Q: The target is a ribbon-helix-helix CopG domain-containing protein from Limosilactobacillus: MPKQTTIRLPIELTQSVDELAERLGFSRSDIIKTAILRYLLTDRLNDFNETTVGSGNFVRTVIYLNDNLKGYLKQLSSATNTSINALIIYATLKTCDHYSKLLTELGL

The starting binder is a nanobody: EVQLVESGGGLVQAGGSLRLSCAASGSIKNILKMGWYRQAPGKQRVVVASILLGILPEYSNSVKGRFTISRDNAKNTVYLQMNSLKPEDTAVYYCWLRRLFRPDYWGQGTQVTVSS

Predicted structure:
Amino acid sequence: MPKQTTIRLPIELTQSVDELAERLGFSRSDIIKTAILRYLLTDRLNDFNETTVGSGNFVRTVIYLNDNLKGYLKQLSSATNTSINALIIYATLKTCDHYSKLLTELGL
Amino acid sequence: EVQLVESGGGLVQAGGSLRLSCAASGSIKNILKMGWYRQAPGKQRVVVASILLGILPEYSNSVKGRFTISRDNAKNTVYLQMNSLKPEDTAVYYCWLRRLFRPDYWGQGTQVTVSS
């Protein structure tokens, strides 16, 4: 059974996520889970770039993940020495950039 | 319309440093990504560095460890600190930006020349 997972996203990222979600008919949570699937369920995180998260404003966001996926993210967090929250921020930034380009190219 | 104004280029000896600035103005709502490309004589324009929302920097392999990109969100200005400059860094450096769901916008470029 999926369980509540709370993450904190910078406000500017949350705004971009919400605009992408609205354009696609998705929820904020859908975009974040897509980001996890696309960028964090991979053995290629050696391309991970440093995420510079300042002391700015953050928005609390709730997503639902099952225990297996949370366990995997905990393992990834340890292997990369990067918090689960920072990994999700990284993945979500990459997702917004990717689909902003793709939707622009497709005229959507 | 978006306007991009680069500054900070010039002539410097190898091993030296320069800091480029690029200020965005005009229709600049929802800037997702800003960065720098460069074009050396006789070469194609290639990416140097970019930054997503002032949060996630990315660098080409040729500049990692020497160059640092940053963004001042309040000023809509991106900076490129260039250290340990080499003659192969000689190029016209172009600022660019991407607004969410909009095509890329480009500056006119600023010359950087690194003498040996």

Where do they meet?

A: Mostly on the target's helices. With each chain numbered sequentially, not by an antibody scheme, the binder's CDR2 covers target P10, L13, Y90 and L93, while CDR3 lies against target S16, E19, L20, R23 and S100. Binder K33 and R98 form salt bridges with target D97, and binder E58 with target K94. All structures and binding outcomes here come from computation, not measurement.

Q: What does I55V do? Binder I55, in CDR2, rests against target P10 and L93.

A: It is computed to be strongly unfavorable. Valine keeps target L93 but trades P10 for V53, and binder K33 loses its packing against target D97. The shorter side chain probably underfills this hydrophobic spot.

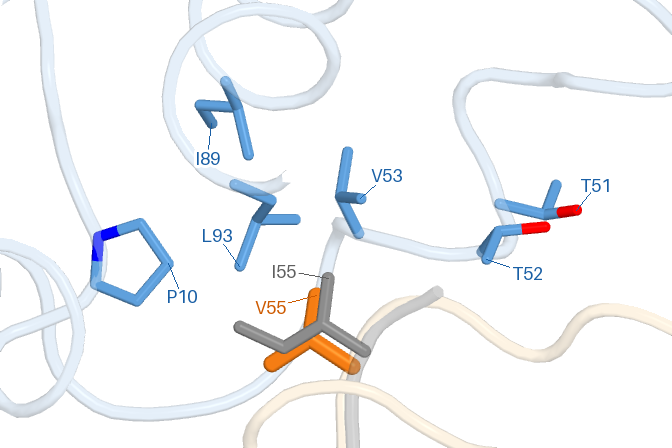
I55V near target P10, V53 and L93, with the old side chain gray, the new one orange and target residues blue. The close-ups each come from a single predicted structure, whose polar contacts are dashed; the text goes by what most predictions agree on, which may be fewer bonds.

Q: Binder L56 lies against target Y90, L93 and K94. What about L56D?

A: The modelled interface deteriorates sharply. The variant cannot be placed reliably, so there are no new contacts to interpret. Putting a charge on a largely nonpolar surface is a plausible cause.

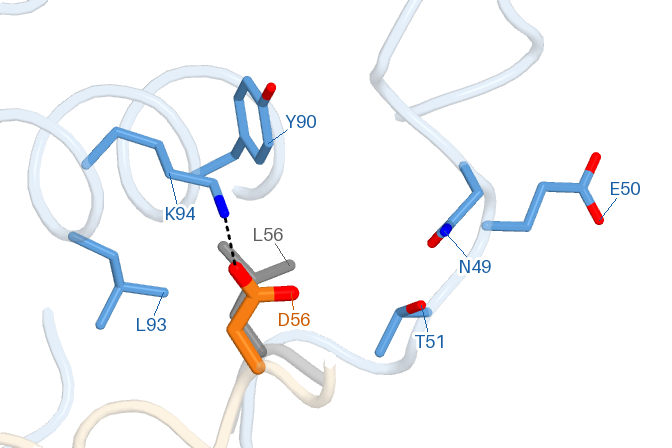
L56D beside target Y90, L93 and K94.

Q: And L56I, at the same spot?

A: The predicted effect is negative. Isoleucine keeps target Y90 and L93 and reaches F48, but leaves K94, while binder I55 shifts from target P10 to V53. Branching nearer the backbone may alter how the loop sits.

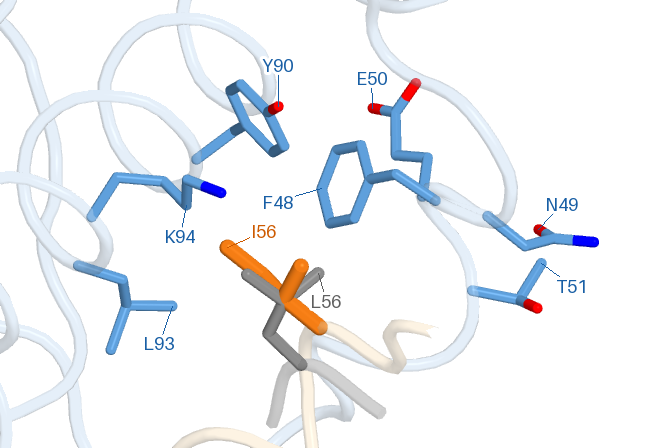
L56I with target F48, Y90, L93 and K94.

Q: In CDR1, binder L32 touches target D97. How does L32E fare?

A: This change is computed to be unfavorable. Glutamate hydrogen-bonds to target S100 but sits near the negative D97, and binder K33 and L53 lose packing against target D97 and E12, respectively. Repulsion probably outweighs the polar gains.

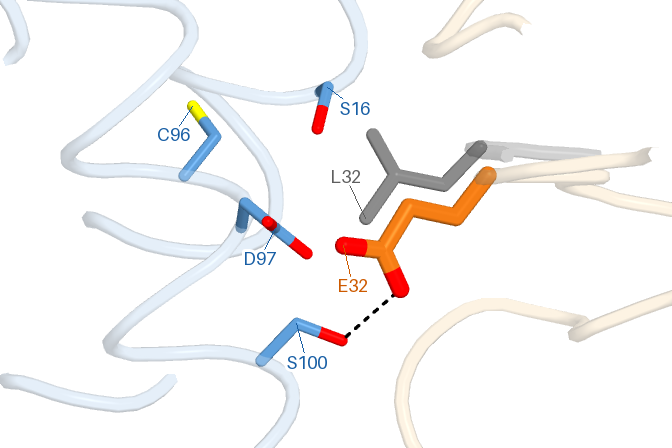
L32E near target D97 and S100.

Q: What if that leucine beside target D97 becomes aromatic, with L32F?

A: The modelled interface improves, and this variant becomes the parent, the design that further changes build on. Phenylalanine touches target S16, L93 and C96 as well as D97, and binder L100 gains contact with target S100. The ring seems to fill space that leucine leaves open.

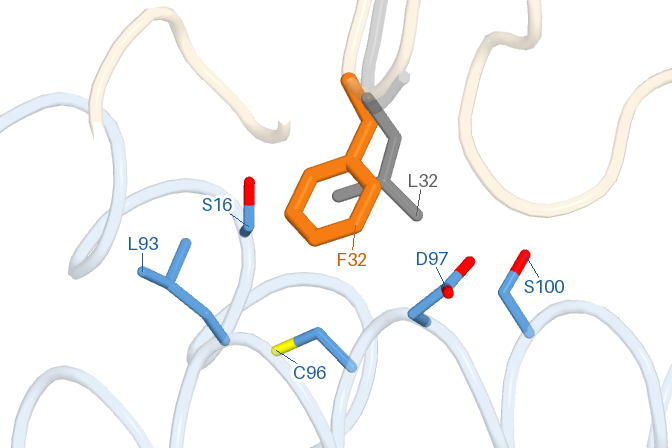
L32F among target S16, L93, C96 and D97.

Q: Binder R102, in CDR3, sits near target R23. What follows from R102G?

A: The predicted effect is positive, so the parent now carries L32F and R102G. Glycine has no stable contact with the target, but binder R98 and L100 gain hydrogen bonds to target S100, and L100 reaches target C96. Binder F101 loses its hydrogen bond to S100, and F32 its contact with target L93. Relief of repulsion between the arginines probably helps, and glycine may let the loop resettle.

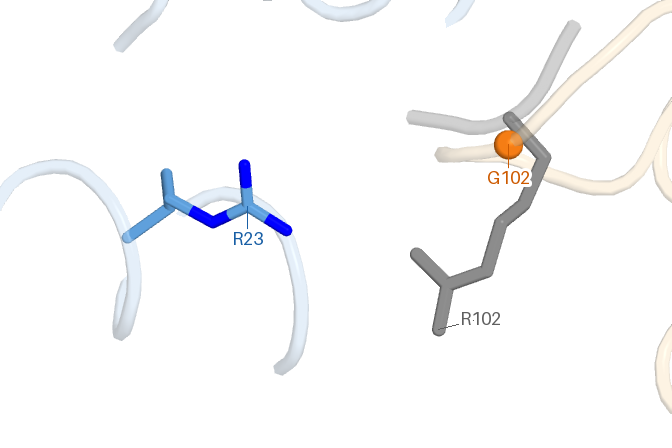
R102G opposite target R23.

Q: In this parent, binder L56 touches target T51, Y90, L93 and K94. What does L56D do here?

A: It is computed to be unfavorable. Aspartate forms a salt bridge with target K94 but gives up the leucine's packing, which an ion pair apparently cannot replace.

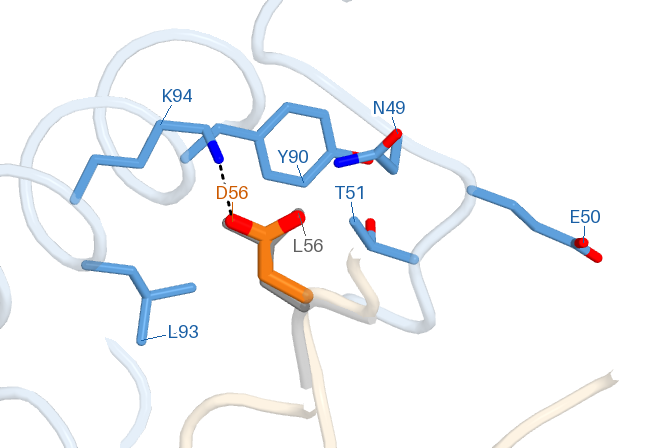
L56D with target T51, Y90, L93 and K94.

Q: Binder N30, in CDR1, only grazes target Q15. What about N30G?

A: The predicted effect is neutral, and the parent keeps N30. Glycine makes no lasting contact, which suggests this side chain contributes little.

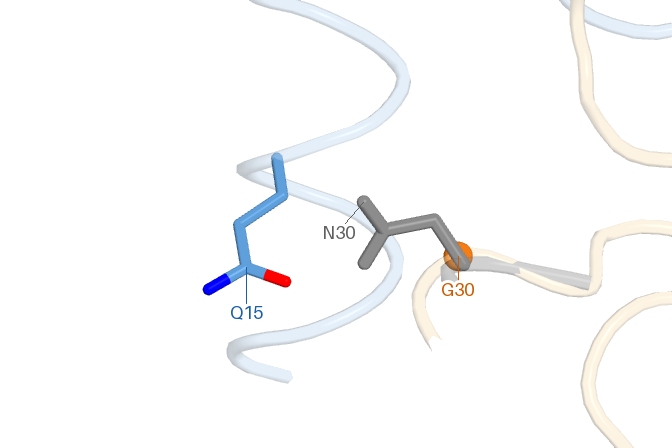
N30G near target Q15.

Q: Binder F32 now sits against target S16, C96 and D97. How does F32D compare?

A: The modelled interface deteriorates greatly. Aspartate hydrogen-bonds to target S100, but the ring's packing is gone, and binder L100 loses target S16 and C96. As with glutamate, an acid probably suits the surroundings of target D97 poorly, and this one fills less space.

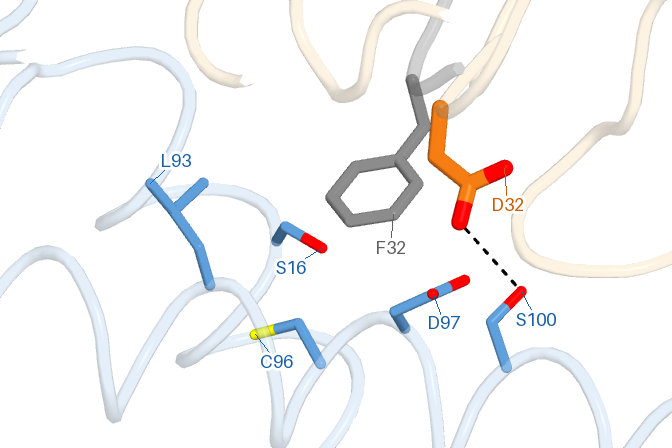
F32D among target S16, C96, D97 and S100.

Q: Binder I55 touches target P10 and L93, with a backbone hydrogen bond to T52. What does I55L do?

A: The modelled interface is about as good as before, so I55 stays. Leucine keeps the same partners, suggesting that either shape works given enough hydrophobic bulk.

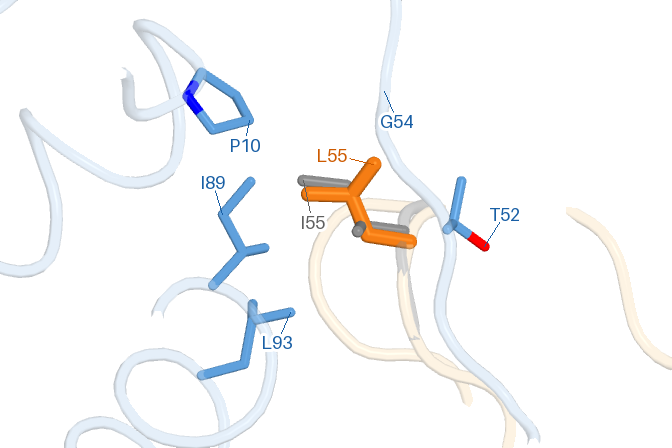
I55L beside target P10, T52 and L93.

Q: Binder L52, in CDR2, contacts target L93 and D97. What happens with L52P?

A: The predicted effect is negative. Proline retains only target L93, and binder I55 loses target P10. Its short, rigid ring may both reach less far and distort the loop.

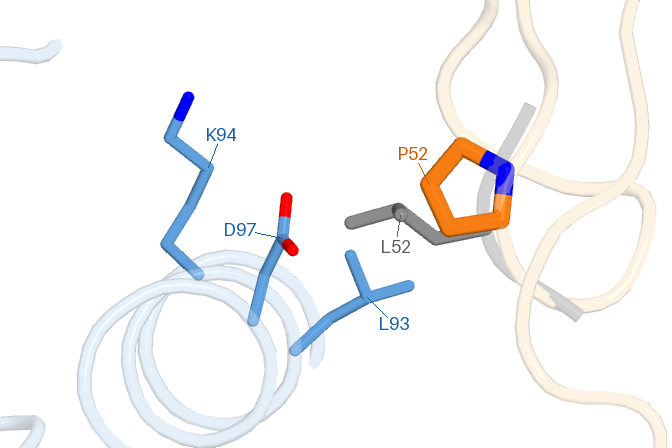
L52P near target L93 and D97.

Q: And I55D, where the binder's isoleucine meets target P10, T52 and L93?

A: That variant is computed to be unfavorable. Aspartate touches only target T52, without the backbone hydrogen bond. A charged group is probably a poor cover for the nonpolar P10 and L93.

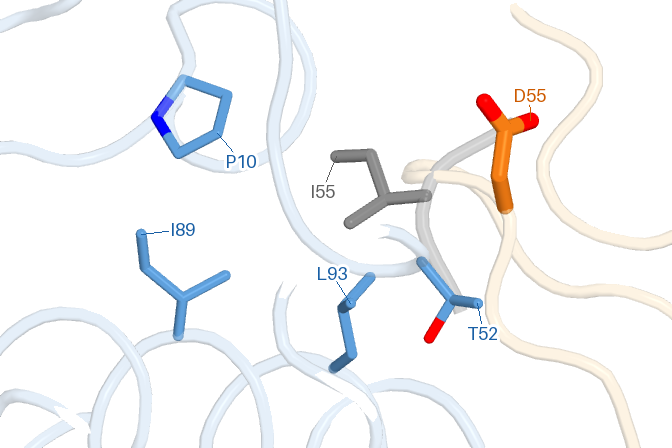
I55D with target P10, T52 and L93.

Q: Binder R98, in CDR3, has a salt bridge to target D97 and a hydrogen bond to S100. What about R98Y?

A: The modelled interface deteriorates. Tyrosine keeps the bond to target S100 and leans on K101, but the salt bridge disappears, as does binder L100's backbone hydrogen bond. Losing the positive charge is a likely cause.

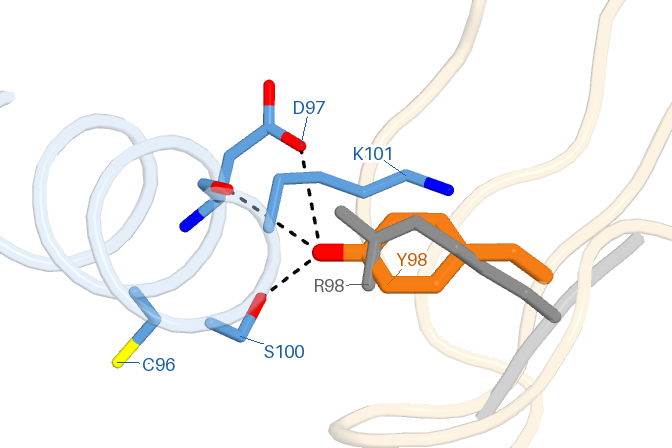
R98Y near target D97, S100 and K101.

Q: How does R98H fare between the same target residues, D97 and S100?

A: Its predicted effect is negative. Histidine touches and hydrogen-bonds to target S100, while binder F32 loses target S16, and binder L100 loses target C96 and its backbone hydrogen bond. Shorter and mostly neutral, histidine apparently cannot stand in for the salt bridge.

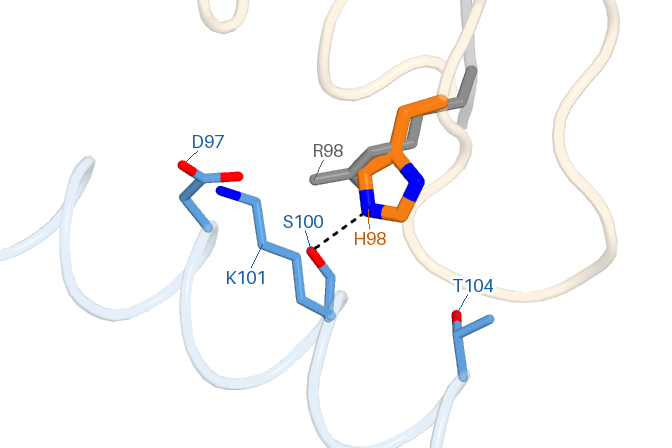
R98H beside target D97 and S100.

Q: Back at binder L52, against target L93 and D97, what does L52R do?

A: It is computed to be unfavorable. Arginine keeps both contacts and adds a salt bridge to target D97, but binder E58 loses its own to target K94. With binder K33 and R98 already pairing with D97, another cation may add little while disturbing its neighbors.

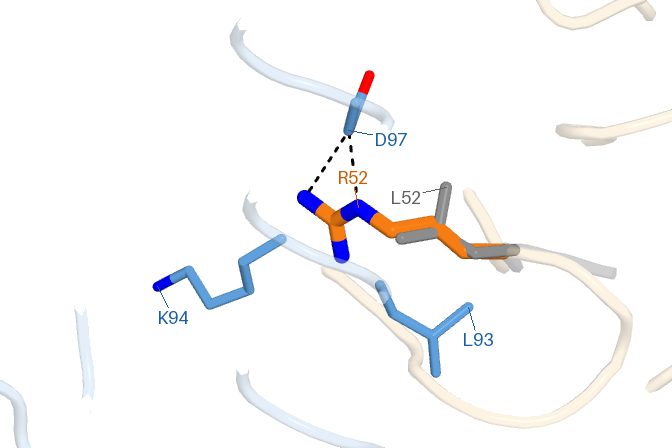
L52R with target L93, K94 and D97.

Q: And L52Y, over that same pair of target residues?

A: The modelled interface deteriorates. Tyrosine touches target L93, K94 and D97 and hydrogen-bonds to D97, but binder K33 and L56 lose their packing against D97 and K94, respectively. The larger ring may gain contacts at its neighbors' expense.

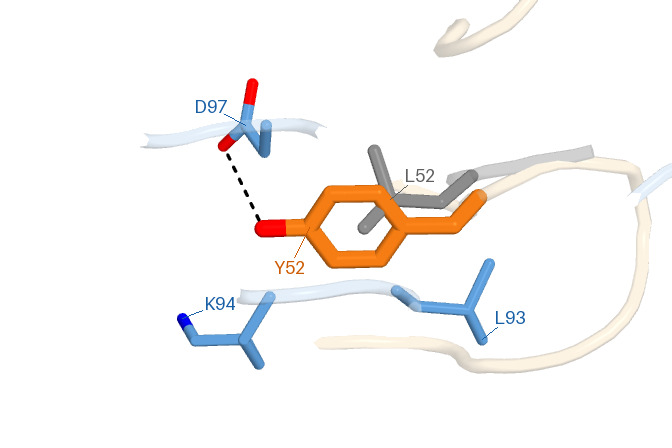
L52Y against target L93, K94 and D97.

Q: Which design comes out best overall?

A: The one carrying L32F and R102G, whose interface is confidently modelled and predicted to be far better than the starting one: EVQLVESGGGLVQAGGSLRLSCAASGSIKNIFKMGWYRQAPGKQRVVVASILLGILPEYSNSVKGRFTISRDNAKNTVYLQMNSLKPEDTAVYYCWLRRLFGPDYWGQGTQVTVSS

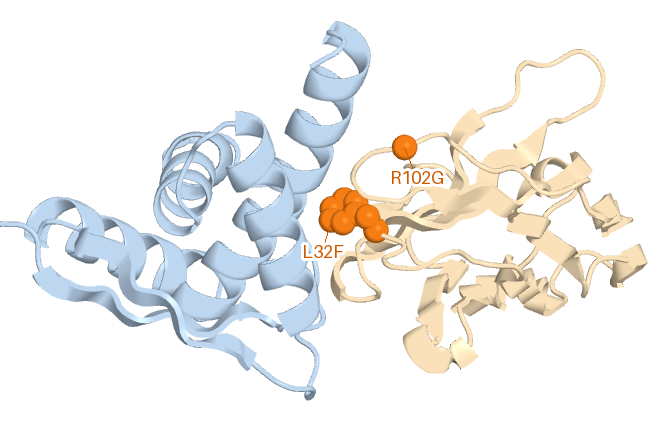
The whole final complex, with the target pale blue, the binder pale orange, and the changes L32F and R102G marked by orange spheres.

Q: So what does this target want from a binder?

A: The predictions favor well-fitted hydrophobic side chains around target L93: leucines at binder 52 and 56, and isoleucine or leucine at 55. They favor phenylalanine at binder 32, against target S16, C96 and D97, and arginine at 98, paired with D97. Near target R23, glycine is preferred to arginine at binder 102, while binder 30 seems to matter little. Binder L53, L100 and F101 supply further packing, and K33 and E58 salt bridges, though no variant tests them.

The predictions disfavor acids at binder 32, 55 and 56, and proline, arginine or tyrosine at 52. Even conservative changes, such as valine at 55 or isoleucine at 56, carry a predicted cost. In these models, a new hydrogen bond or salt bridge tends not to pay when it displaces good packing or an existing ion pair.